A glutamate on one of the target's helices sits between greasy side chains and a strand-borne pair of aspartates. The target is a nucleotidyltransferase from Campylobacterales, possibly just one domain of it, and the binder is a nanobody. All structures and binding effects here are inferred by computation, not observed.

The target sequence: MNEKELILHKLILLKPEISKEYHITSIALFGSFARGEQTPNSDVDVLVDFSDTPDLLRFIELEEKIKAVLGRNVDLVPRRKLRAELFEQIENEKIAV

The starting binder: QVQLQESGGGLVQAGGSLRLSCATSTHSFRIKYAAWFRQAPGKEREFVAVLSLKWGITDYANSVKNRFTISRDNAKNTVYLQMNSLKPEDTAVYYCAALVNPRDTSSGASSINWGQGTQVTVSS

Folding the sequences together gives this model.
């Protein structure tokens, strides 16, 4: 199982718990891991959308929980806050969980 | 170590403006988020604004939305809080905060590092 497949597997298993706790409506992998261009120190970029947006400390808590499961640094990105110039790139490369 | 140093606080009349600066000093840590919090006398420290350094995403407390702007100088390790249309209820000590990752990507937790604070006083 390659790194991308392992990351996706872990996210799929985690999704039910964190979706309930944090009101998540979607999760996707994007960035270098989705493109297969990651290095040993690459962060895992995770796109997330919420039905009820958490405050900053709750958001950091969620990011740290995902980091603990993946064993790698995670950049958790709320879809609603994504800059428009990045939309096409991310939609083309993202992998829904 | 990560060091954060705020400046730019002071006394200003209601309706006025101030810009706070937060100089960051580190080579051995990666800063993921920079944030401003504030604490008024007798109140808990509350969130003001946050900036994601990688993605440029910003967010604000409802009480400051459209009046305050968080930004970063790409040429400097400095984060700013531009405060416009100031109100007496904005009076507080303002703290810069940074969420940092250790250089090692192992299971070590991220940490929040705080500055010493800078006083902002808004008179009526």
């Amino acid at each position: 199982m390659n790194e991308k497949e392992l990351i996706l597997h872990k996210l799929i298993l985690l999704k039910p718990e964190i979706s309930k706790e944090y009101h998540i409506t979607s999760i996707a992998l994007f960035g270098s891991f989705a493109r297969g261009e990651q290095t040993p120190n690459s962060d895992v970029d995770v796109l997330v959308d919420f039905s009820d947006t958490p405050d900053l400390l709750r958001f950091i808590e969620l990011e740290e929980k995902i980091k603990a499961v993946l064993g790698r640094n995670v950049d958790l990105v709320p879809r609603r806050k994504l800059r428009a110039e990045l939309f096409e790139q991310i939609e083309n490369e993202k992998i829904a969980v | 170590q990560v060091q954060l140093q705020e400046s730019g606080g002071g006394l200003v009349q209601a309706g006025g403006s101030l810009r706070l600066s937060c100089a960051t000093s580190t080579h051995s840590f990666r800063i993921k988020y920079a944030a401003w919090f504030r604490q008024a006398p007798g109140k808990e420290r509350e969130f003001v604004a946050v900036l994601s350094l990688k993605w440029g995403i910003t967010d604000y407390a409802n009480s400051v939305k459209n009046r305050f702007t968080i930004s970063r100088d790409n040429a400097k390790n400095t984060v700013y809080l531009q405060m416009n249309s100031l109100k007496p209820e904005d009076t507080a000590v303002y703290y810069c905060a940074a969420l940092v990752n250790p250089r090692d990507t192992s299971s070590g937790a991220s940490s929040i590092n705080w500055g010493q604070g800078t006083q902002v006083t808004v008179s009526s």

Numbering is sequential along each chain, not by an antibody scheme. The glutamate is the target's Glu63, and the aspartates are Asp45 and Asp75. Every mutation is in the binder, and each trial is made from and compared with the reference, the best design so far.

Does the p.Gly108Val variant lose affinity for the target? Gly108, in CDR3, hydrogen-bonds through its backbone to the target's Lys67. No, predicted affinity is preserved, and the reference stays. Valine keeps that bond and rests against the target's Lys67, Gly71 and Arg72, but this mostly polar patch seems to offer a greasy side chain little.

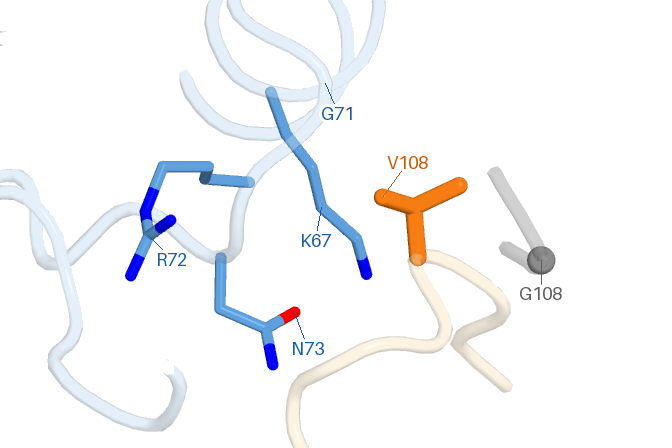
The site of p.Gly108Val, with the old residue in gray, the new one in orange and the target's Lys67, Gly71, Arg72 and Asn73 in blue. Each close-up shows one of several predicted models, with close polar atoms joined by dashes; the description keeps to bonds found in a majority of the models.

Would you expect p.Tyr33Asn to destabilise the complex? Tyr33, in CDR1, lies against the target's Glu63 and hydrogen-bonds to it. Yes, the complex is likely destabilised severely, and the mutation is dropped. No reliable binding arrangement emerges. Asparagine can form hydrogen bonds, but is probably too short to replace tyrosine's reach and broad surface.

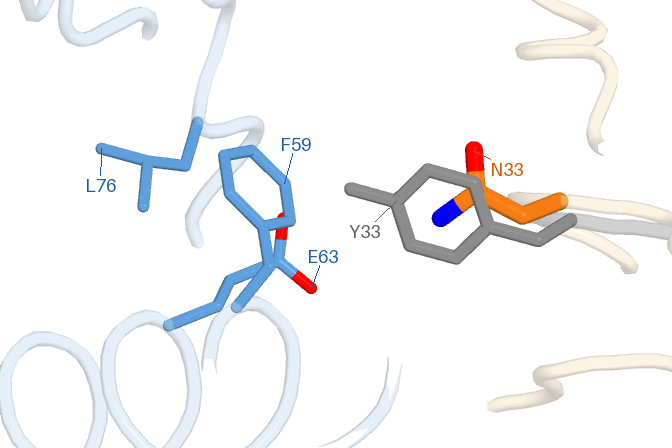
The site of p.Tyr33Asn, with the target's Phe59, Glu63 and Leu76.

Is there any binding benefit from p.Trp55Phe/p.Ser107Asn? Trp55, in CDR2, covers the target's Phe30, Asp45, Val77 and Leu86, while Ser107, in CDR3, has no lasting partner. Neither benefit nor harm is predicted, so the reference stands. Phe55 meets the target's Phe30, Asp75 and Val77, Asn107 grazes its Gly71, and the binder's Lys32 gains a salt bridge to its Asp75. The smaller ring appears adequate here.

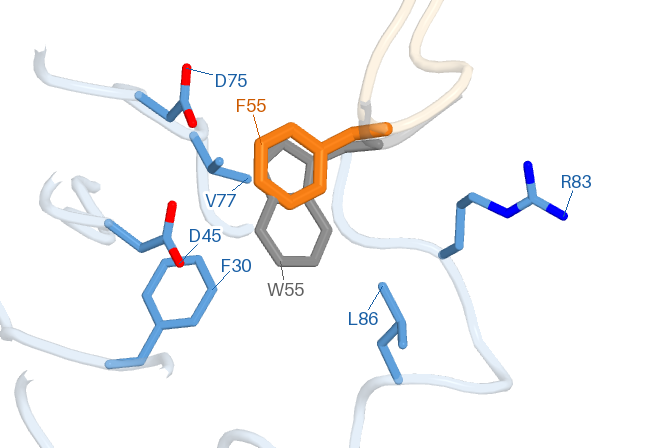
The site of p.Trp55Phe, with the target's Phe30, Asp45, Asp75, Val77, Arg83 and Leu86.

Should the p.Gly108Val/p.Ile112Phe variant bind worse than the reference? Gly108 has its backbone bond to the target's Lys67, and Ile112, also in CDR3, skims the target's Leu57. No, it should bind better by prediction, and it becomes the reference. Val108 keeps the backbone bond, and Phe112 lightly touches the target's Ile60. Valine alone changed little, which points to phenylalanine or the combination, though such slight contact does not explain the gain.

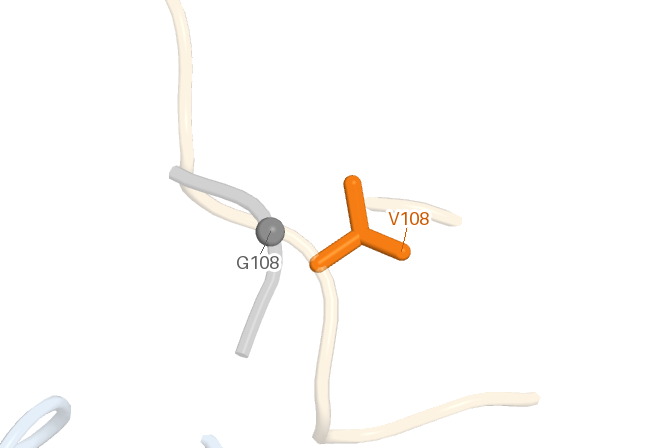
The site of p.Gly108Val, with no target residue near enough to be drawn.

Does binding get worse or better with p.Ile57Arg? Ile57, in CDR2, leans on the target's Lys81. Most likely neither, and the reference is kept. The binder settles differently, with arginine hydrogen-bonding to the backbone of the target's Pro54 and lying along its Asp55 and Leu56. The binder's Asp59 also finds the target's Leu56, but its Lys54 loses a salt bridge to the target's Asp45. These and other exchanges seem to cancel.

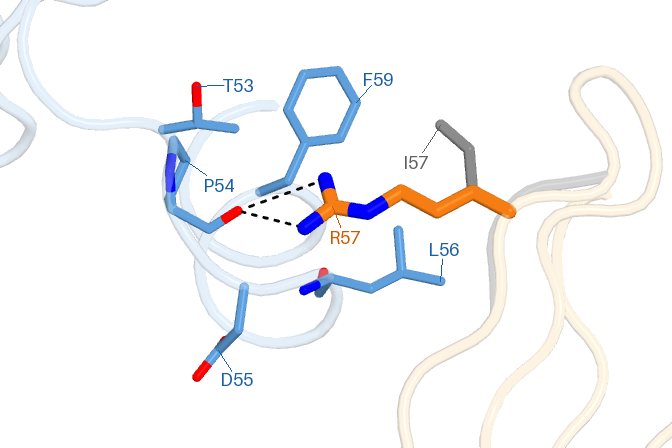
The site of p.Ile57Arg, with the old binder laid onto the new pose beside the target's Pro54, Asp55 and Leu56.

Does p.Asp59Arg/p.Thr105Leu strengthen binding? Asp59, in CDR2, forms salt bridges with the target's Arg80 and Lys81, and Thr105, in CDR3, brushes its Asn73. No, predicted binding gets far weaker, and both mutations are discarded. The variant cannot be placed on the target with confidence. Turning an acid into a base beside positive residues plausibly causes repulsion, although leucine's share is not separated out.

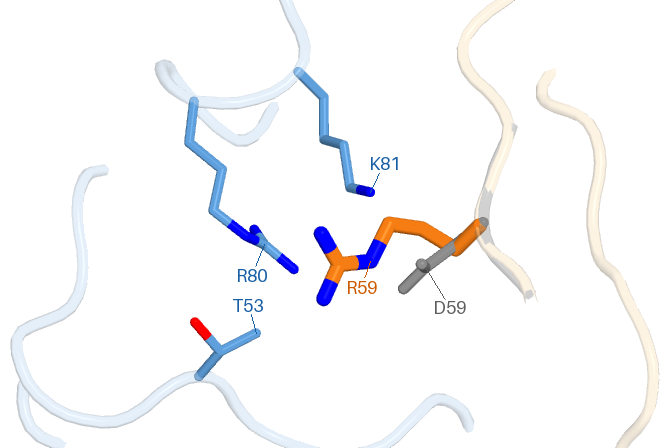
The site of p.Asp59Arg, with the variant laid onto the earlier pose beside the target's Thr53, Arg80 and Lys81.

Does the p.Lys32Arg/p.Leu99Ala variant lose affinity? Lys32, in CDR1, pairs with the target's Glu63, hydrogen-bonds to its Val74 backbone and lies against its Asp75. Leu99, in CDR3, rests on the target's Ile60. Yes, predicted affinity is lost, so the reference holds. Arg32 pairs with the target's Glu63 and Glu64 but gives up the strand contacts, while Ala99 hardly reaches Ile60. Either loss could be responsible.

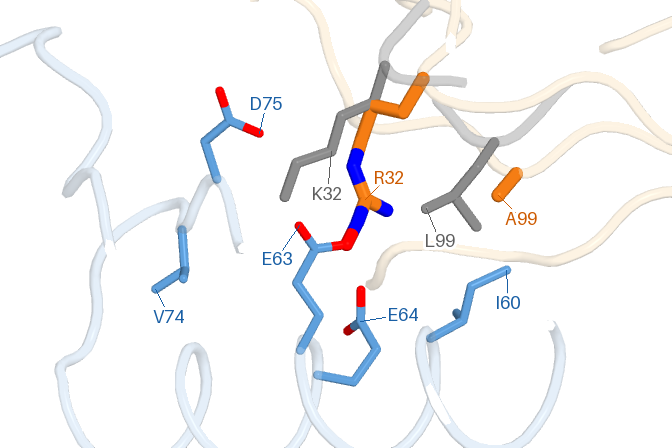
The sites of p.Lys32Arg/p.Leu99Ala, with the target's Ile60, Glu63, Glu64, Val74 and Asp75.

Would you expect p.Ser52Met to destabilise the complex? Ser52, in CDR2, makes no consistent contact with the target. No, the complex is likely stabilised, and this variant becomes the reference. Methionine reaches the target's Pro78, and the binder repositions so that its Ile57 also meets Pro78 and its Val108 meets the target's Leu57 and Ile60. The added hydrophobic contact apparently outweighs lost polar links, including the salt bridge from the binder's Arg30 to the target's Asp43 and hydrogen bonds from the binder's Ser110.

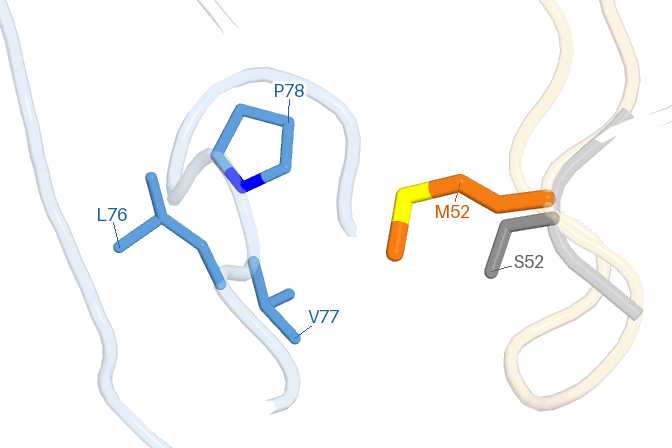
The site of p.Ser52Met, with the target's Leu76, Val77 and Pro78.

Is there any binding benefit from p.Lys32Tyr? Lys32 pairs with the target's Glu63 and bonds to its Val74 backbone. None: it is a predicted liability and is not kept. Tyrosine hydrogen-bonds to the target's Asn73 instead, leaving an acidic region without lysine's positive charge, which is the probable cost. The binder's Arg30 regains the target's Asp43, but its Lys65 comes close to the like-charged target Lys81.

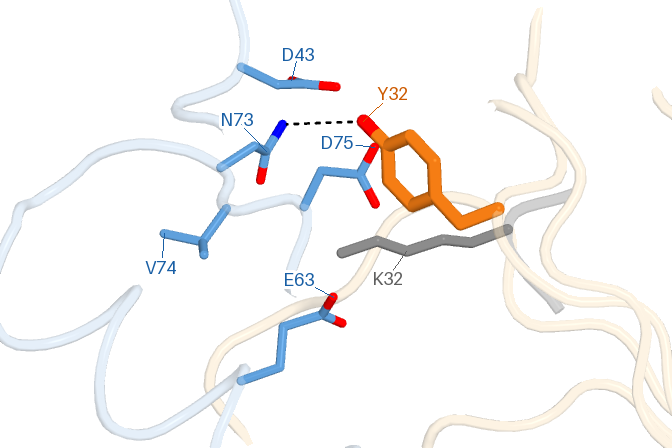
The site of p.Lys32Tyr, with the target's Asp43, Glu63, Asn73, Val74 and Asp75.

Should the p.Trp55Phe/p.Ala109Leu variant bind worse than the reference? Trp55 sits against the target's Phe30, Val77 and Leu86, and Ala109, in CDR3, only skims its Leu57. No, it is predicted to bind better, and both mutations are carried forward. Phe55 retains the target's Phe30 and Val77 and adds a backbone hydrogen bond to its Arg83. Leu109 now nestles against the target's Leu57, a natural hydrophobic match. Neither mutation is tried alone, so the credit stays with the pair.

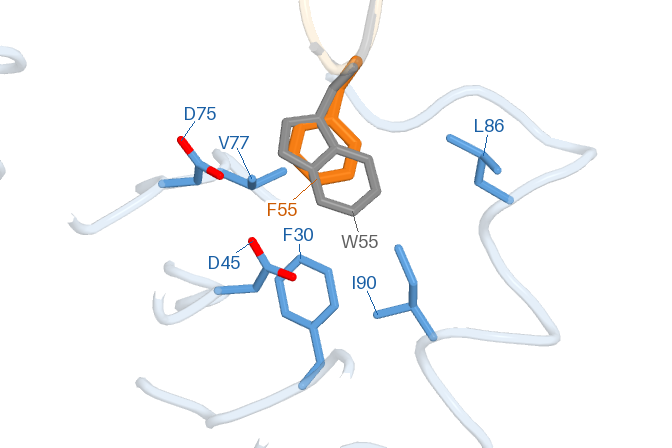
The site of p.Trp55Phe, with the target's Phe30, Asp45, Asp75, Val77, Leu86 and Ile90.

Does binding get worse or better with p.Leu99Ala/p.Phe112Leu? In the reference, both CDR3 residues press against the target's Ile60. Worse, most likely, and the reference is unchanged. Ala99 loses touch with the target, and Leu112 only grazes its Leu57 and Ile60. Shrinking both side chains probably leaves this greasy helix face poorly covered, despite new contacts from the binder's Phe37 and Met52.

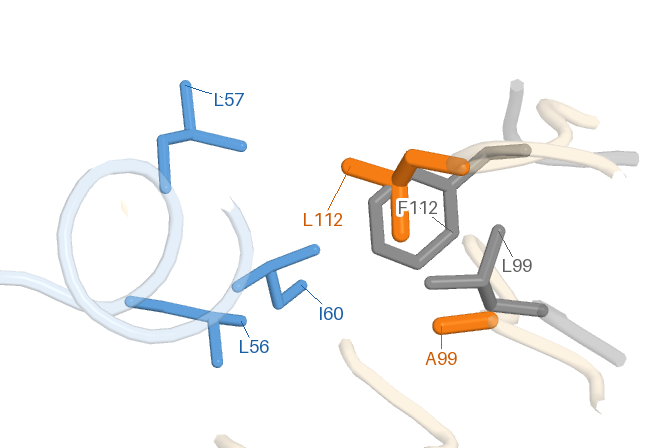
The sites of p.Leu99Ala/p.Phe112Leu, with the target's Leu56, Leu57 and Ile60.

Does p.Phe55Pro strengthen binding? Phe55 lies against the target's Phe30 and Val77, with a backbone bond to its Arg83. No, predicted binding gets much weaker, and proline is rejected. It makes only glancing contact with the target's Lys81 and Arg83, and as the binder moves, its Val108 and Leu109 leave the target's Leu57. Proline probably cannot fill the space that either aromatic ring occupied, and it may also distort the loop.

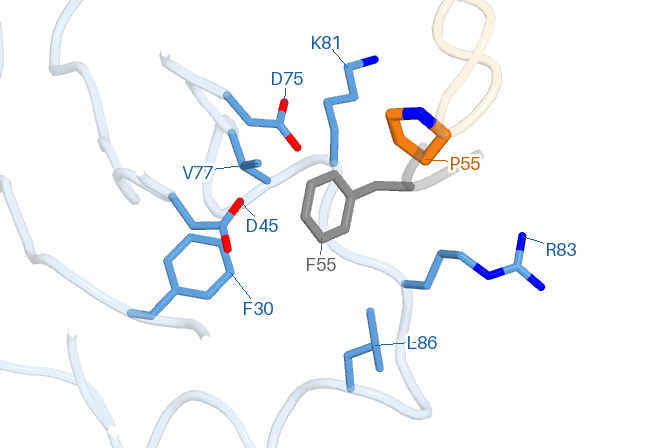
The site of p.Phe55Pro, with the target's Phe30, Val77, Lys81, Arg83 and Leu86 among those drawn.

Does the p.Met52Gly/p.Val108Ile variant lose affinity? In this reference, Met52 lightly touches the target's Leu76 and Val77, and Val108 rests on its Leu57 and Ile60. Yes, a great deal of predicted affinity is lost, and the reference stays. Ile108 keeps valine's partners, but Gly52 touches nothing steadily. The binder's Ile57 also leaves the target's Pro78, and its Lys32 loses a salt bridge to the target's Asp75. Methionine may support its neighbours, though the two mutations are not disentangled.

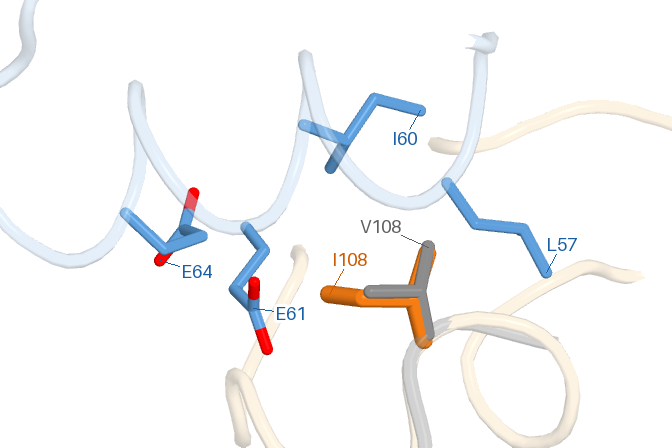
The site of p.Val108Ile, with the target's Leu57, Ile60, Glu61 and Glu64.

Would you expect p.Asn101Arg/p.Pro102Gly to destabilise the complex? In CDR3, Asn101 brushes the target's Asn73, and Pro102 lies against its Glu64. No, stability likely stays the same, and neither mutation is adopted. Arg101 forms salt bridges with the target's Asp43 and Asp75, while Gly102 just skims its Lys67 and Asn73. The new charge pairs may barely repay the cost of shedding water and fixing a flexible side chain.

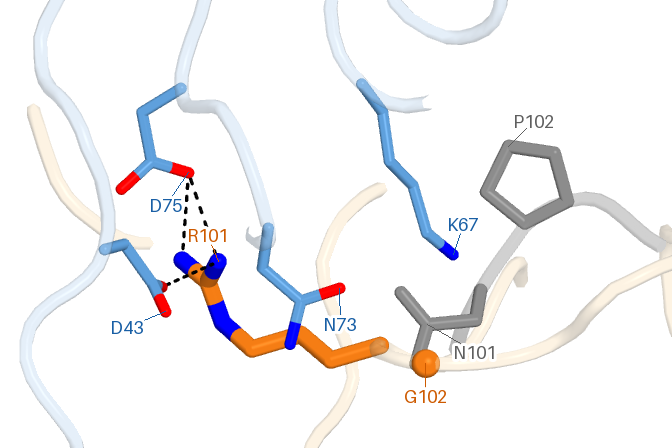
The sites of p.Asn101Arg/p.Pro102Gly, with the old binder laid onto the new pose beside the target's Asp43, Lys67, Asn73 and Asp75.

Is there any binding benefit from p.Asn101Ser? Asn101 has only its faint contact with the target's Asn73. No benefit and no harm are predicted, so asparagine stays. Serine has an equally faint contact with the target's Lys67, suggesting that this position carries little of the interface.

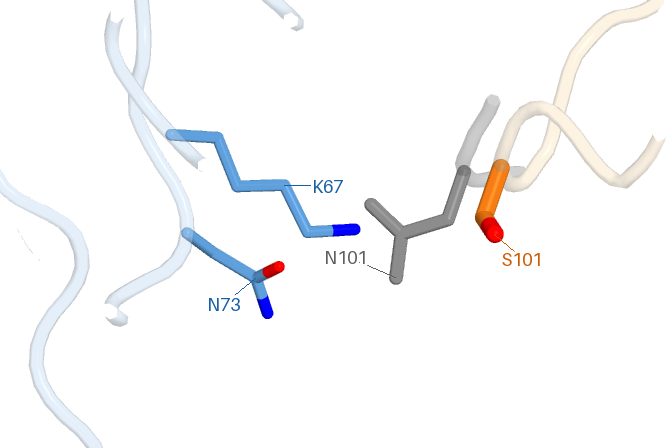
The site of p.Asn101Ser, with the target's Lys67 and Asn73.

Should the p.Pro102Gly variant bind worse than the reference? Pro102 rests against the target's Glu64. No, predicted binding is about the same, and the reference is retained. Glycine grazes the target's Lys67 and Asn73, and the binder's Arg30 pairs with the target's Asp43. Proline's contact seems dispensable, or else that salt bridge compensates.

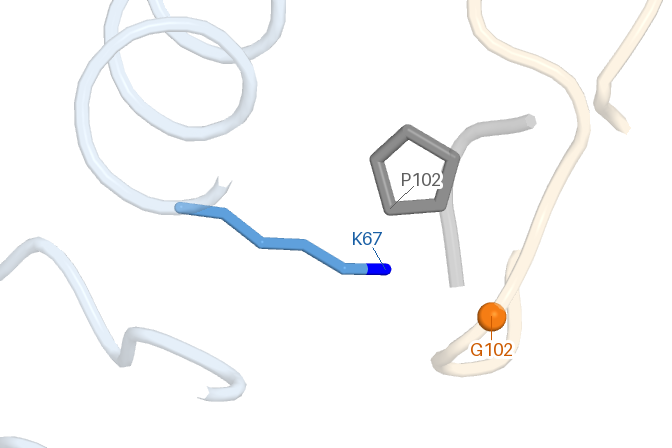
The site of p.Pro102Gly, with the old binder laid onto the new pose beside the target's Lys67.

Does binding get worse or better with p.Asn101Arg/p.Ser107Asn? Asn101 skims the target's Asn73, and Ser107 has no regular partner. Most likely neither, so nothing is carried forward. Asn107 also finds no partner, and Arg101 merely brushes the target's Lys67 and Asn73. Its earlier salt bridges do not reappear, so they may have depended on glycine at the next position.

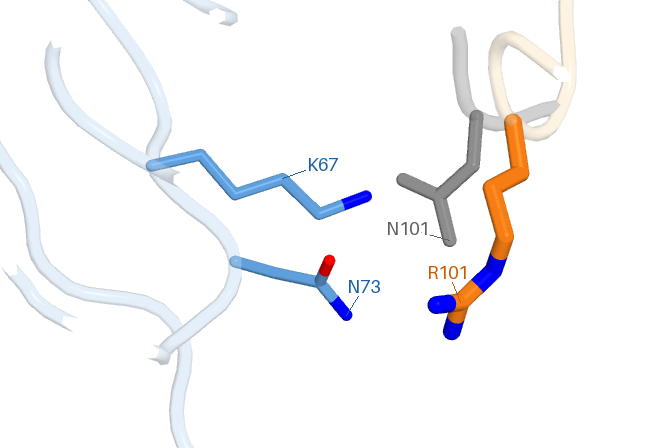
The site of p.Asn101Arg, with the target's Lys67 and Asn73.

Does p.Tyr33Ser/p.Gly56Asp strengthen binding? Tyr33 lies across the target's Ile60 and Glu63 and hydrogen-bonds to the latter, while Gly56, in CDR2, grazes its Arg83. No, predicted binding gets far weaker, and the pair is dropped. Asp56 gains a salt bridge to the target's Arg83, but Ser33 falls out of contact. This echoes the short asparagine at position 33, although replacing a flexible glycine could also hurt.

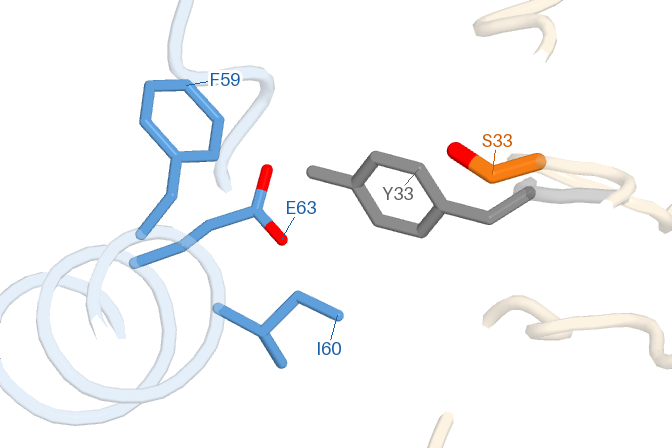
The site of p.Tyr33Ser, with the target's Phe59, Ile60 and Glu63.

Does the p.Tyr33Arg variant lose affinity? Tyr33 again starts against the target's Ile60 and hydrogen-bonded to its Glu63. No, predicted affinity is preserved, and the reference keeps its tyrosine. Arginine lies along Ile60 and forms a salt bridge with Glu63. The position therefore seems to need length and a polar tip rather than an aromatic ring as such.

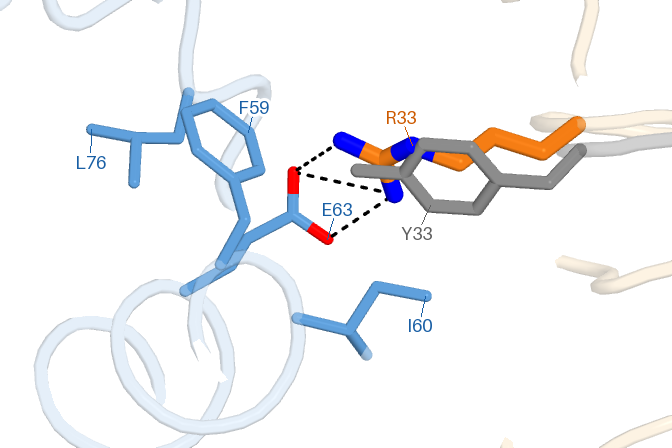
The site of p.Tyr33Arg, with the target's Phe59, Ile60, Glu63 and Leu76.

The best design overall carries p.Ser52Met/p.Trp55Phe/p.Gly108Val/p.Ala109Leu/p.Ile112Phe. It is predicted to bind far better than the starting design, with a confidently modelled interface.

Its sequence: QVQLQESGGGLVQAGGSLRLSCATSTHSFRIKYAAWFRQAPGKEREFVAVLMLKFGITDYANSVKNRFTISRDNAKNTVYLQMNSLKPEDTAVYYCAALVNPRDTSSVLSSFNWGQGTQVTVSS

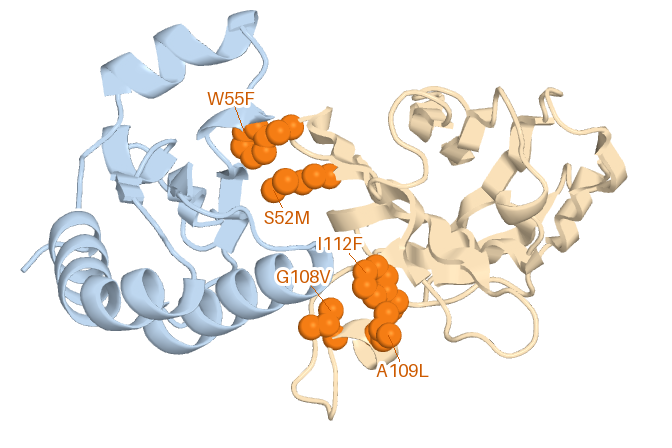
The whole final complex, with the target in pale blue, the binder in pale orange and the side chains that differ from the start as orange spheres.

Against this target, the predictions favor generous hydrophobic cover of the helix bearing Leu56, Leu57 and Ile60. The binder's framework Phe47 and CDR2 Val50 meet Leu56, while its CDR3 residues Leu99, Val108, Leu109 and Phe112 share Leu57 and Ile60. On the CDR2 side, they favor an aromatic ring at binder position 55 against the target's Phe30 and Val77, and methionine at position 52 near the target's strand from Leu76 to Pro78.

Around these patches, the predictions favor matched polar groups: lysine at binder position 32 for the target's Glu63, Asp75 and Val74 backbone, a long tyrosine or arginine at 33 for Glu63, and aspartate at 59 for the target's Lys81. The binder's Lys54 pairs with the target's Asp45 and Asp75, though it is never mutated. Binder positions 101, 102 and 107 look tolerant, and extra salt bridges alone bring no clear predicted gain.

The predictions argue against short side chains at binder position 33, tyrosine at 32 and proline at 55. On the less direct evidence of paired mutations, they also discourage a positive charge at 59 and smaller side chains at 52, 99 and 112.